Engineer: The target is a DUF3263 domain-containing protein from Rhodococcus: MGWSRFEVRWCALGGGPAETIMADFGMDAAAFFRHLAEYLELSPPTPLRPDLLERMKAVARRRLWLAT

The starting design is a 79-residue minibinder: MKKLSKEERKEYEKAMREAAKELRRELSGISGIPPQFINHLVRFFREHARSILKKGLASALRRVRKIKREVVEFVREVQ

A model of the two together, with the target as the first chain:
Amino acid sequence: MGWSRFEVRWCALGGGPAETIMADFGMDAAAFFRHLAEYLELSPPTPLRPDLLERMKAVARRRLWLAT
Amino acid sequence: MKKLSKEERKEYEKAMREAAKELRRELSGISGIPPQFINHLVRFFREHARSILKKGLASALRRVRKIKREVVEFVREVQ
């Protein structure tokens, strides 16, 4: 997928070292999956098959663990 | 660190709308996932994309694209 002219200009102007970007990505993924896991526990979408819901919870928690 | 110009903010918002549309399209192509859950995932994605913007525009676009990929892979693993 090609980069837009805007995205190319902004990438050239900013961004930290690759190592910093990768560390920030880990924190981004942790924040997302923490929020999603909490949502699934407290306000599960209904109607949802119970086996699907449990699978969603398990996968979200595993991805949170891997990101932390 | 630096504040975004009005034009840069508009461009980022457009890029985020396009990314959210692409995410919804990719998730809709995965069978067995309820549409209501897809809506929640897209909403969570947009909320976290806004949070990423606060850390700097240049890295924000790259990081948002990576989170979009993580959401797609999450759904594929759940399937």

Where do they meet?

Analyst: Binder helices 2 and 3 cover a largely helical, hydrophobic target surface that includes Phe32, Phe33, Leu36, Tyr39 and Met56. The target's Asp24, Asp28, Arg62 and Arg63 add charges. Every structure and outcome here is predicted, and none is measured.

Engineer: What does p.Glu11Lys do in helix 1?

Analyst: Predicted binding is essentially unchanged, so the baseline, the best design so far, stays. Neither side chain keeps a contact with the target, which probably explains why reversing the charge matters so little.

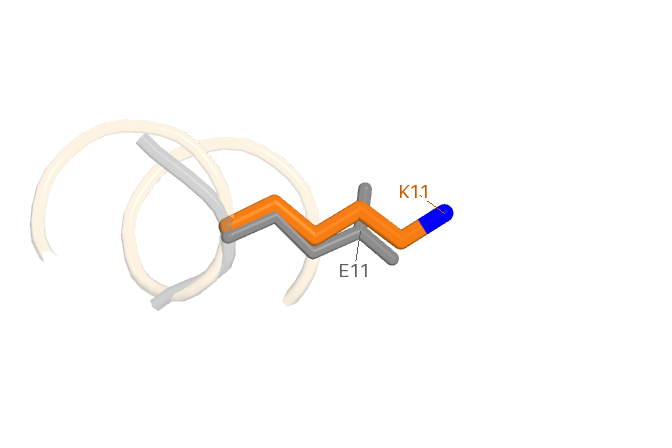
The p.Glu11Lys site, with the old side chain gray and the new orange; target residues, blue in close-ups, are too distant to appear. Only one of the repeated predictions is pictured each time, with dashes for its possible hydrogen bonds; only those that persist from model to model count as bonds in the text.

Engineer: And p.Val78Trp, at the end of helix 3?

Analyst: This variant is a poorer predicted binder. Valine rests against target Met56 and Val59, with a backbone hydrogen bond to Arg55. Tryptophan may be too bulky there, though the variant's placement is too uncertain to tell.

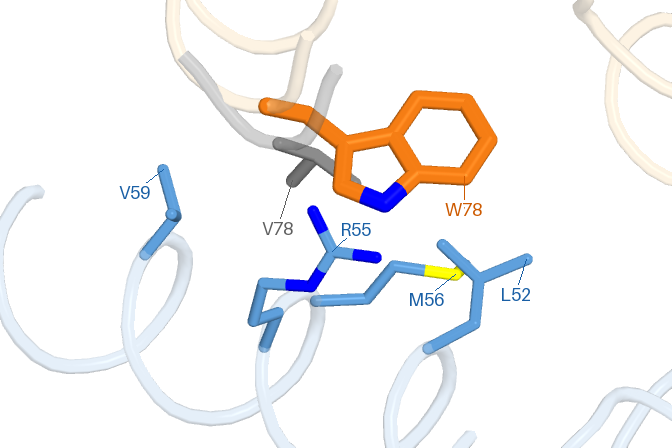
The p.Val78Trp swap beside target Leu52, Arg55, Met56 and Val59.

Engineer: What about p.Phe44Ile in helix 2?

Analyst: The modelled interface improves greatly, making this the baseline. Isoleucine meets the same target residues as phenylalanine: Phe32, His35, Leu36 and Tyr39. Elsewhere, binder Tyr12 and Arg62 reach target Phe6 and Phe25 respectively, while binder Lys55 loses its salt bridge to target Asp28. The smaller hydrophobic side chain may let the helix settle better.

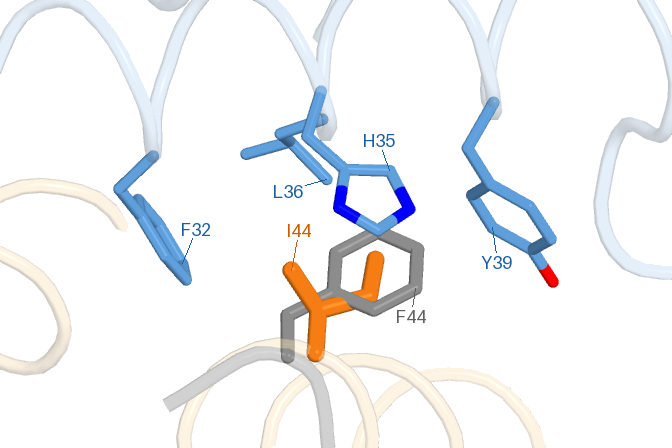
The p.Phe44Ile swap among target Phe32, His35, Leu36 and Tyr39.

Engineer: How does p.Glu18Arg/p.His48Asn/p.Glu77Asp fare?

Analyst: It is predicted to bind far worse, with no reliable placement. Binder Glu18 hardly reaches the target, but binder His48 hydrogen-bonds to target His35, and binder Glu77 forms salt bridges with target Arg62 and Arg63. Shorter side chains might miss those partners, but no single swap can be blamed.

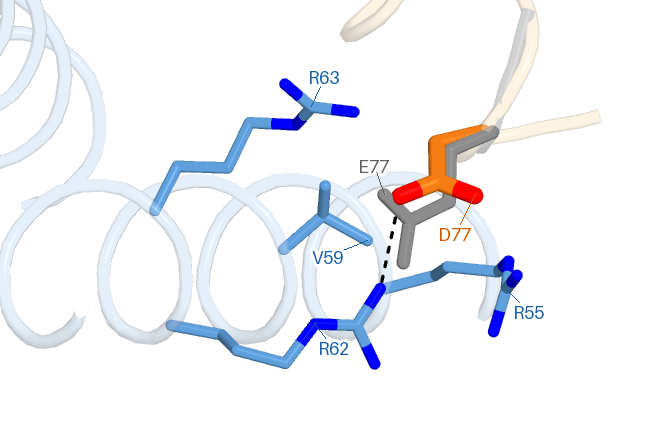
The p.Glu77Asp swap near target Arg55, Val59, Arg62 and Arg63.

Engineer: And p.Glu70Tyr in helix 3?

Analyst: It is predicted to diminish binding sharply. The glutamate lies against target Phe33 and pairs with target Arg63. Neutral tyrosine cannot form that salt bridge, a plausible cause, although its own position is unresolved.

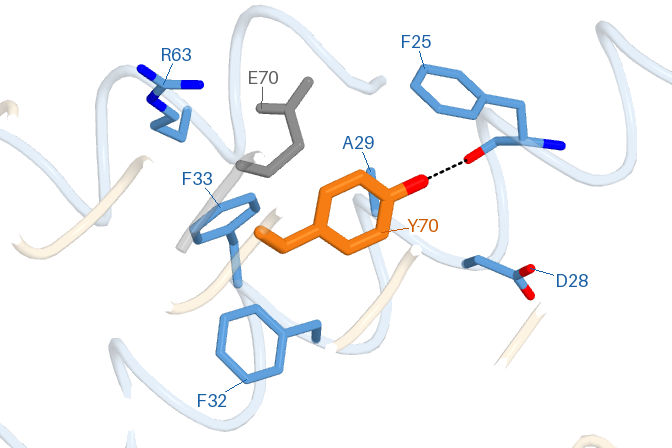
The p.Glu70Tyr swap with target Phe25, Phe32, Phe33 and Arg63.

Engineer: What happens with p.Glu77Arg?

Analyst: The modelled interface deteriorates severely, and no dependable arrangement emerges. A positive charge replaces the acid that pairs with target Arg62 and Arg63, so attraction probably becomes repulsion.

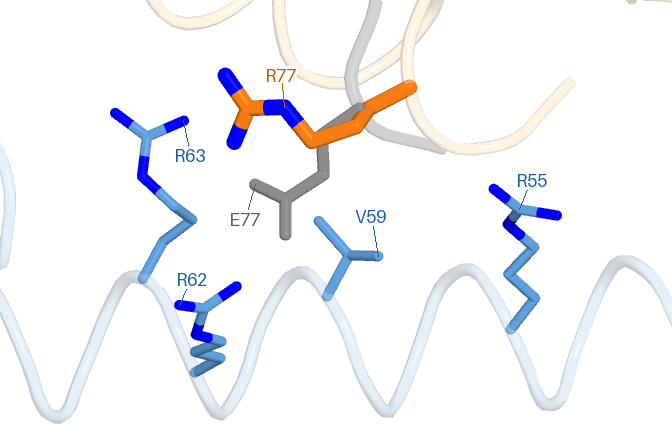
The p.Glu77Arg swap near target Arg55, Val59, Arg62 and Arg63.

Engineer: How about p.Glu70His?

Analyst: This is a much poorer predicted binder. Histidine keeps the contact with target Phe33 but loses the salt bridge to target Arg63. Binder Glu73 picks up that arginine, apparently without compensating, and the contacts of binder Tyr12 and Arg62 disappear.

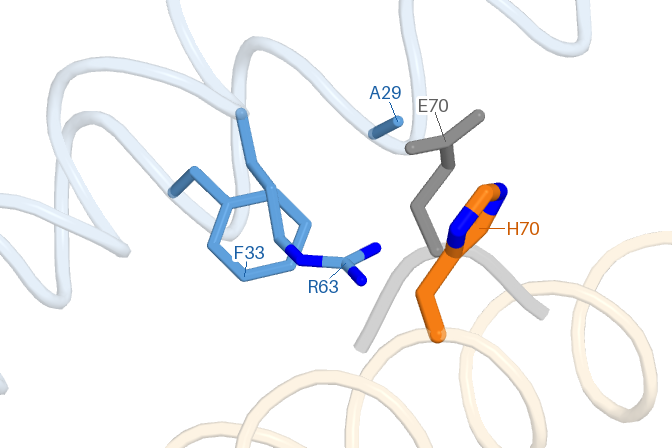
The p.Glu70His swap beside target Ala29, Phe33 and Arg63.

Engineer: What does p.Pro34Leu do, in the loop before helix 2?

Analyst: It is predicted to bind much worse. Both residues touch target Leu48, and only binder Tyr12's contact with target Phe6 goes, so the contacts explain little. Proline's rigidity may help shape the loop.

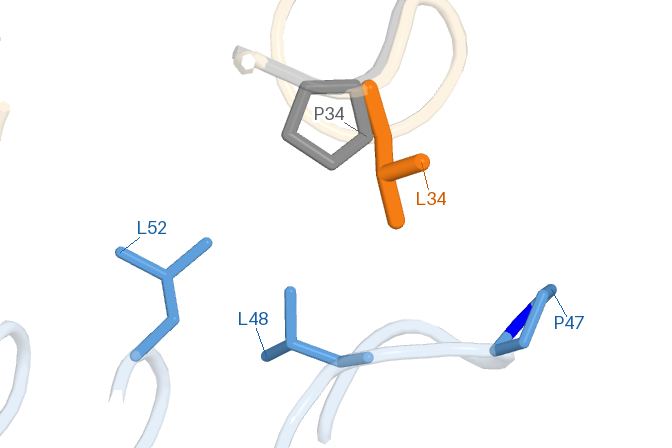
The p.Pro34Leu swap near target Pro47, Leu48 and Leu52.

Engineer: And p.His40Phe in helix 2?

Analyst: The modelled interface deteriorates greatly. Phenylalanine gives up histidine's hydrogen bond to target Tyr39 and spreads across target Leu36, Tyr39, Leu40 and Pro45. The binder shifts, and its Phe37 loses target Leu36 and Leu40. The rigid ring may be crowding that neighbor.

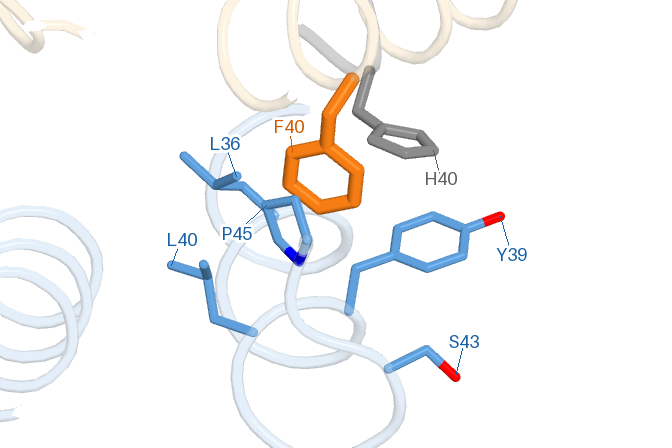
The p.His40Phe swap among target Leu36, Tyr39, Leu40 and Pro45.

Engineer: What about p.Tyr12Phe in helix 1?

Analyst: The swap is predicted to diminish binding substantially. Tyrosine touches target Phe6, whereas phenylalanine has no lasting partner, and binder Arg62 leaves target Phe25. These contacts don't clearly explain why one hydroxyl matters so much.

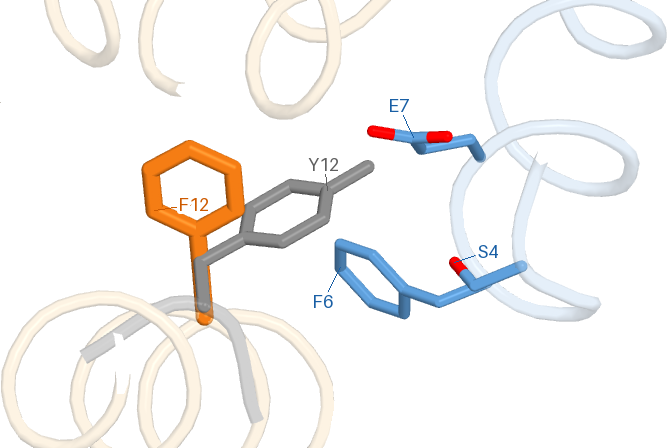
The p.Tyr12Phe swap near target Ser4, Phe6 and Glu7.

Engineer: And p.Arg62Ala in the binder's helix 3?

Analyst: It is a better predicted binder and becomes the baseline. Arginine lies against target Phe25, which alanine only grazes. Binder Tyr12 also leaves target Phe6, so that contact looks dispensable. Lost contacts don't explain a gain, but removing a long, charged side chain from beside a hydrophobic ring may help.

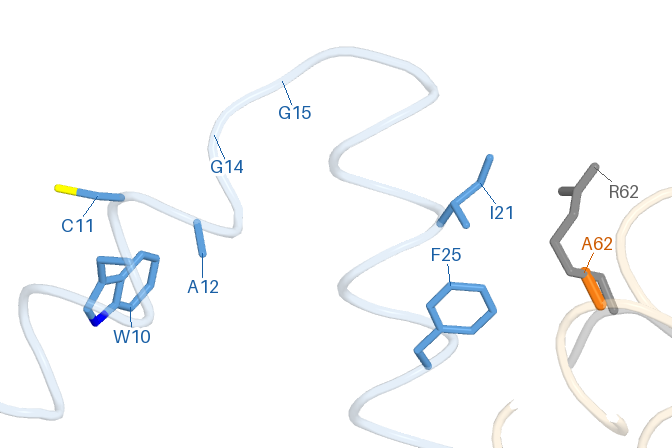
The p.Arg62Ala swap with target Trp10, Ile21 and Phe25.

Engineer: How does p.Glu77Pro fare?

Analyst: It is predicted to bind far worse, and its placement is uncertain. Proline cannot maintain the salt bridges to target Arg62 and Arg63, and it may also distort the end of helix 3.

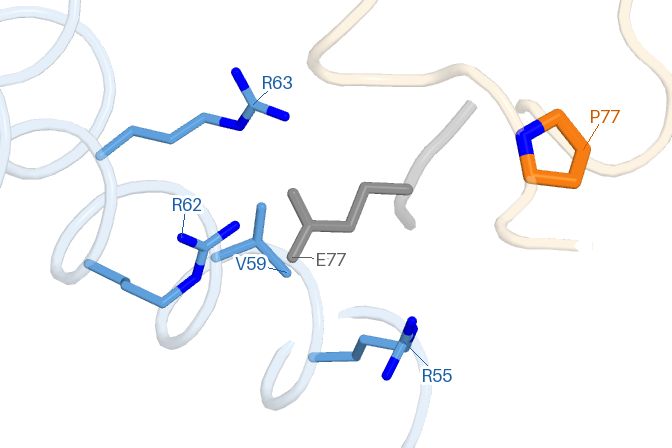
The p.Glu77Pro variant laid onto the baseline's pose, near target Arg55, Val59, Arg62 and Arg63.

Engineer: What about p.Leu41Ile/p.Arg43Lys/p.Glu70Tyr?

Analyst: The modelled interface deteriorates markedly. Binder residue 41 trades target Leu36 for Phe32, and binder residue 43 loses its faint touch on target Tyr39. The new tyrosine meets target Ala29 and Phe33, without the salt bridge to Arg63. That loss fits the earlier swaps at 70, though the other two may contribute.

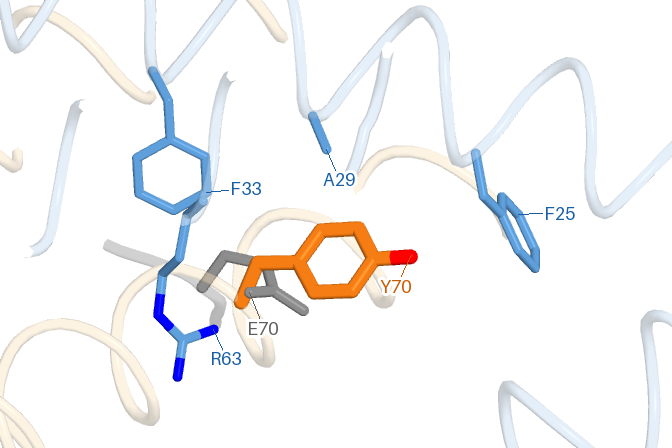
The p.Glu70Tyr swap beside target Phe25, Ala29, Phe33 and Arg63.

Engineer: And p.His48Tyr in helix 2?

Analyst: This is a far poorer predicted binder, with no trustworthy fit. Histidine nestles against target Ala31 and Phe32 and hydrogen-bonds to His35. The longer tyrosine probably cannot reproduce that geometry.

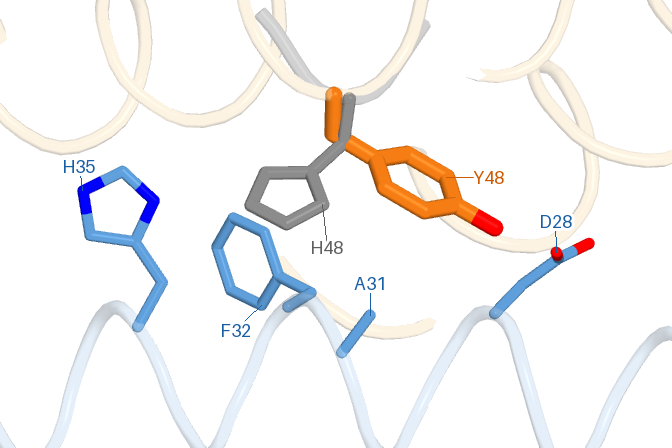
The p.His48Tyr variant laid onto the baseline's pose, near target Asp28, Ala31, Phe32 and His35.

Engineer: What does p.Pro34Lys/p.Lys66Arg/p.Glu73Arg do?

Analyst: Together they are predicted to diminish binding greatly. Binder residue 34 exchanges contact with target Leu48 for a hydrogen bond to the backbone of target Pro47, while binder residue 66 stays on target Phe25. Binder Arg73 brings a like charge close to target Arg63, which binder Phe74 no longer touches. Repulsion and a looser loop are both plausible causes.

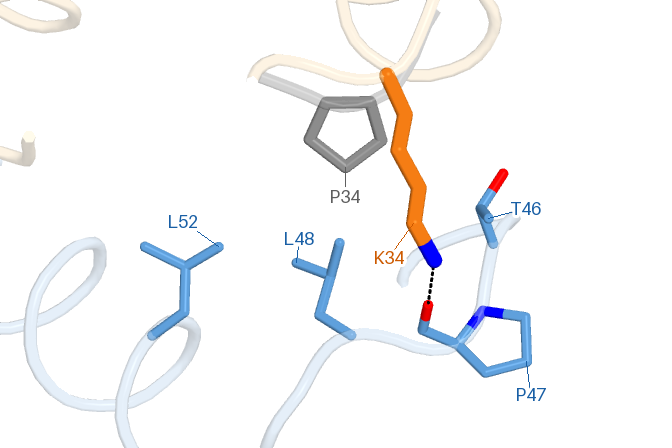
The p.Pro34Lys swap near target Thr46, Pro47, Leu48 and Leu52.

Engineer: How about p.Phe45His in helix 2?

Analyst: It is predicted to bind worse. Either ring only brushes target Phe32, so the contacts offer no explanation. The more polar histidine might weaken the binder's own packing.

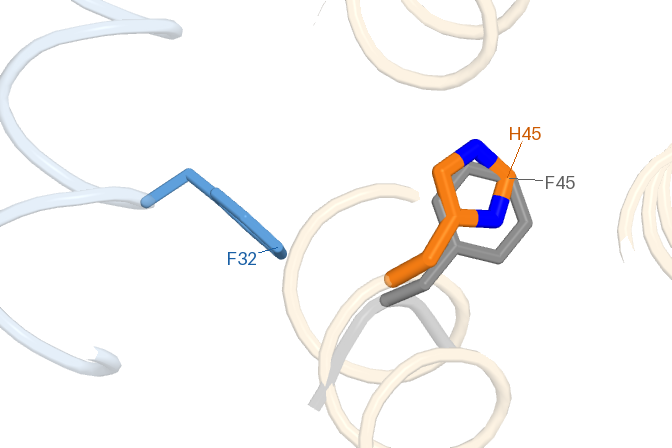
The p.Phe45His swap beside target Phe32.

Engineer: And p.Phe37Tyr, also in helix 2?

Analyst: The modelled interface deteriorates drastically, leaving the binder's position in doubt. Phenylalanine sits among target Leu36, Leu40 and Met56, where an added hydroxyl probably finds neither room nor a polar partner.

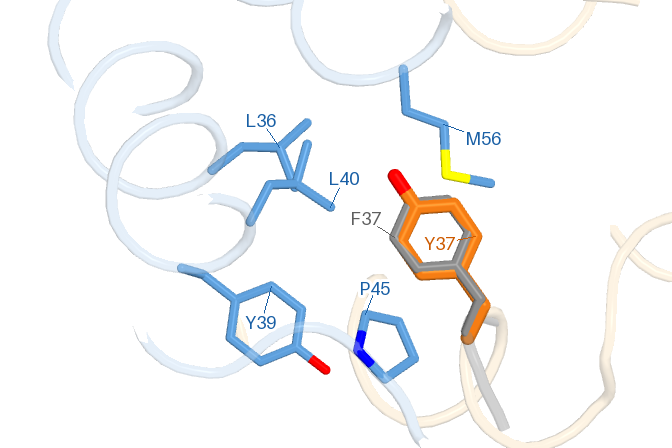
The p.Phe37Tyr variant laid onto the baseline's pose, among target Leu36, Tyr39, Leu40 and Met56.

Engineer: What about p.Phe37Val/p.His40Met/p.Ser59Asn?

Analyst: The combination is predicted to boost binding and becomes the baseline. Binder Val37 keeps only target Met56, while binder Met40 covers target Leu36, Tyr39, Leu40 and Pro45. In the binder's loop, Asn59 reaches target Ile21, where serine had no steady partner. Binder Arg43 takes over hydrogen bonding to target Tyr39, and binder Gln36 bonds to the backbone of target Pro47.

Phenylalanine at 40 touches the same patch yet fares poorly, so flexible methionine may fit better, especially beside a smaller residue 37. None of these swaps is isolated, so the credit stays with the group.

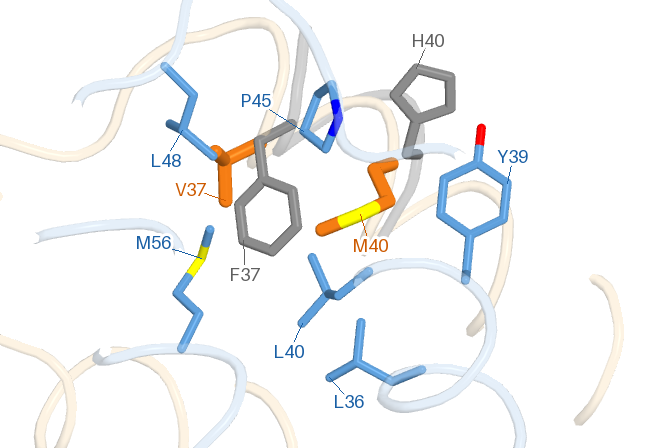
The p.Phe37Val/p.His40Met swaps among target Leu36, Tyr39, Leu40, Pro45 and Met56.

Engineer: Which design is best overall?

Analyst: That last baseline, carrying p.Phe37Val/p.His40Met/p.Phe44Ile/p.Ser59Asn/p.Arg62Ala. It is a far better predicted binder than the start, with a confidently modelled interface.

Its sequence is: MKKLSKEERKEYEKAMREAAKELRRELSGISGIPPQVINMLVRIFREHARSILKKGLANALARVRKIKREVVEFVREVQ

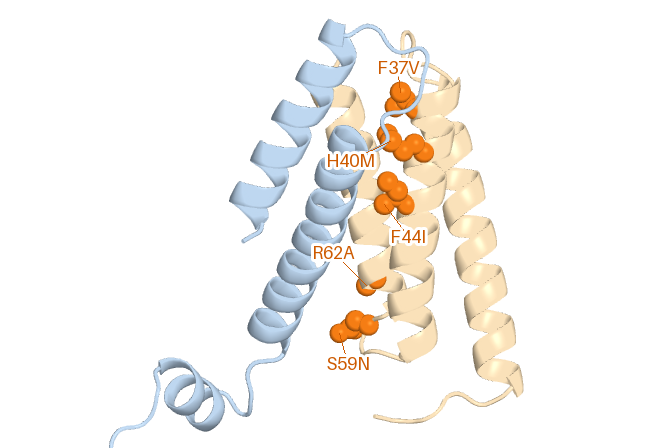
The final complex, with the target pale blue, the binder pale orange and side chains that differ from the start as orange spheres.

Engineer: So what does this target want from a binder?

Analyst: The predictions favor modestly sized hydrophobic side chains along binder helix 2: isoleucine at 44 against target Phe32 and Leu36, and valine at 37 together with methionine at 40. They also favor histidine at binder position 48 for target His35, and glutamates at 70 and 77 facing the target's arginines.

Binder Phe74 spans the hydrophobic surface and binder Arg63 pairs with target Asp24 and Asp28, though neither is varied. Elsewhere in the binder, the predictions prefer Tyr12, Pro34, Phe45, Val78 and a small residue at 62. They disfavor larger aromatic rings at 37, 40, 48 and 78, and any swap that removes an acid from 70 or 77 or brings positive charge toward target Arg62 and Arg63.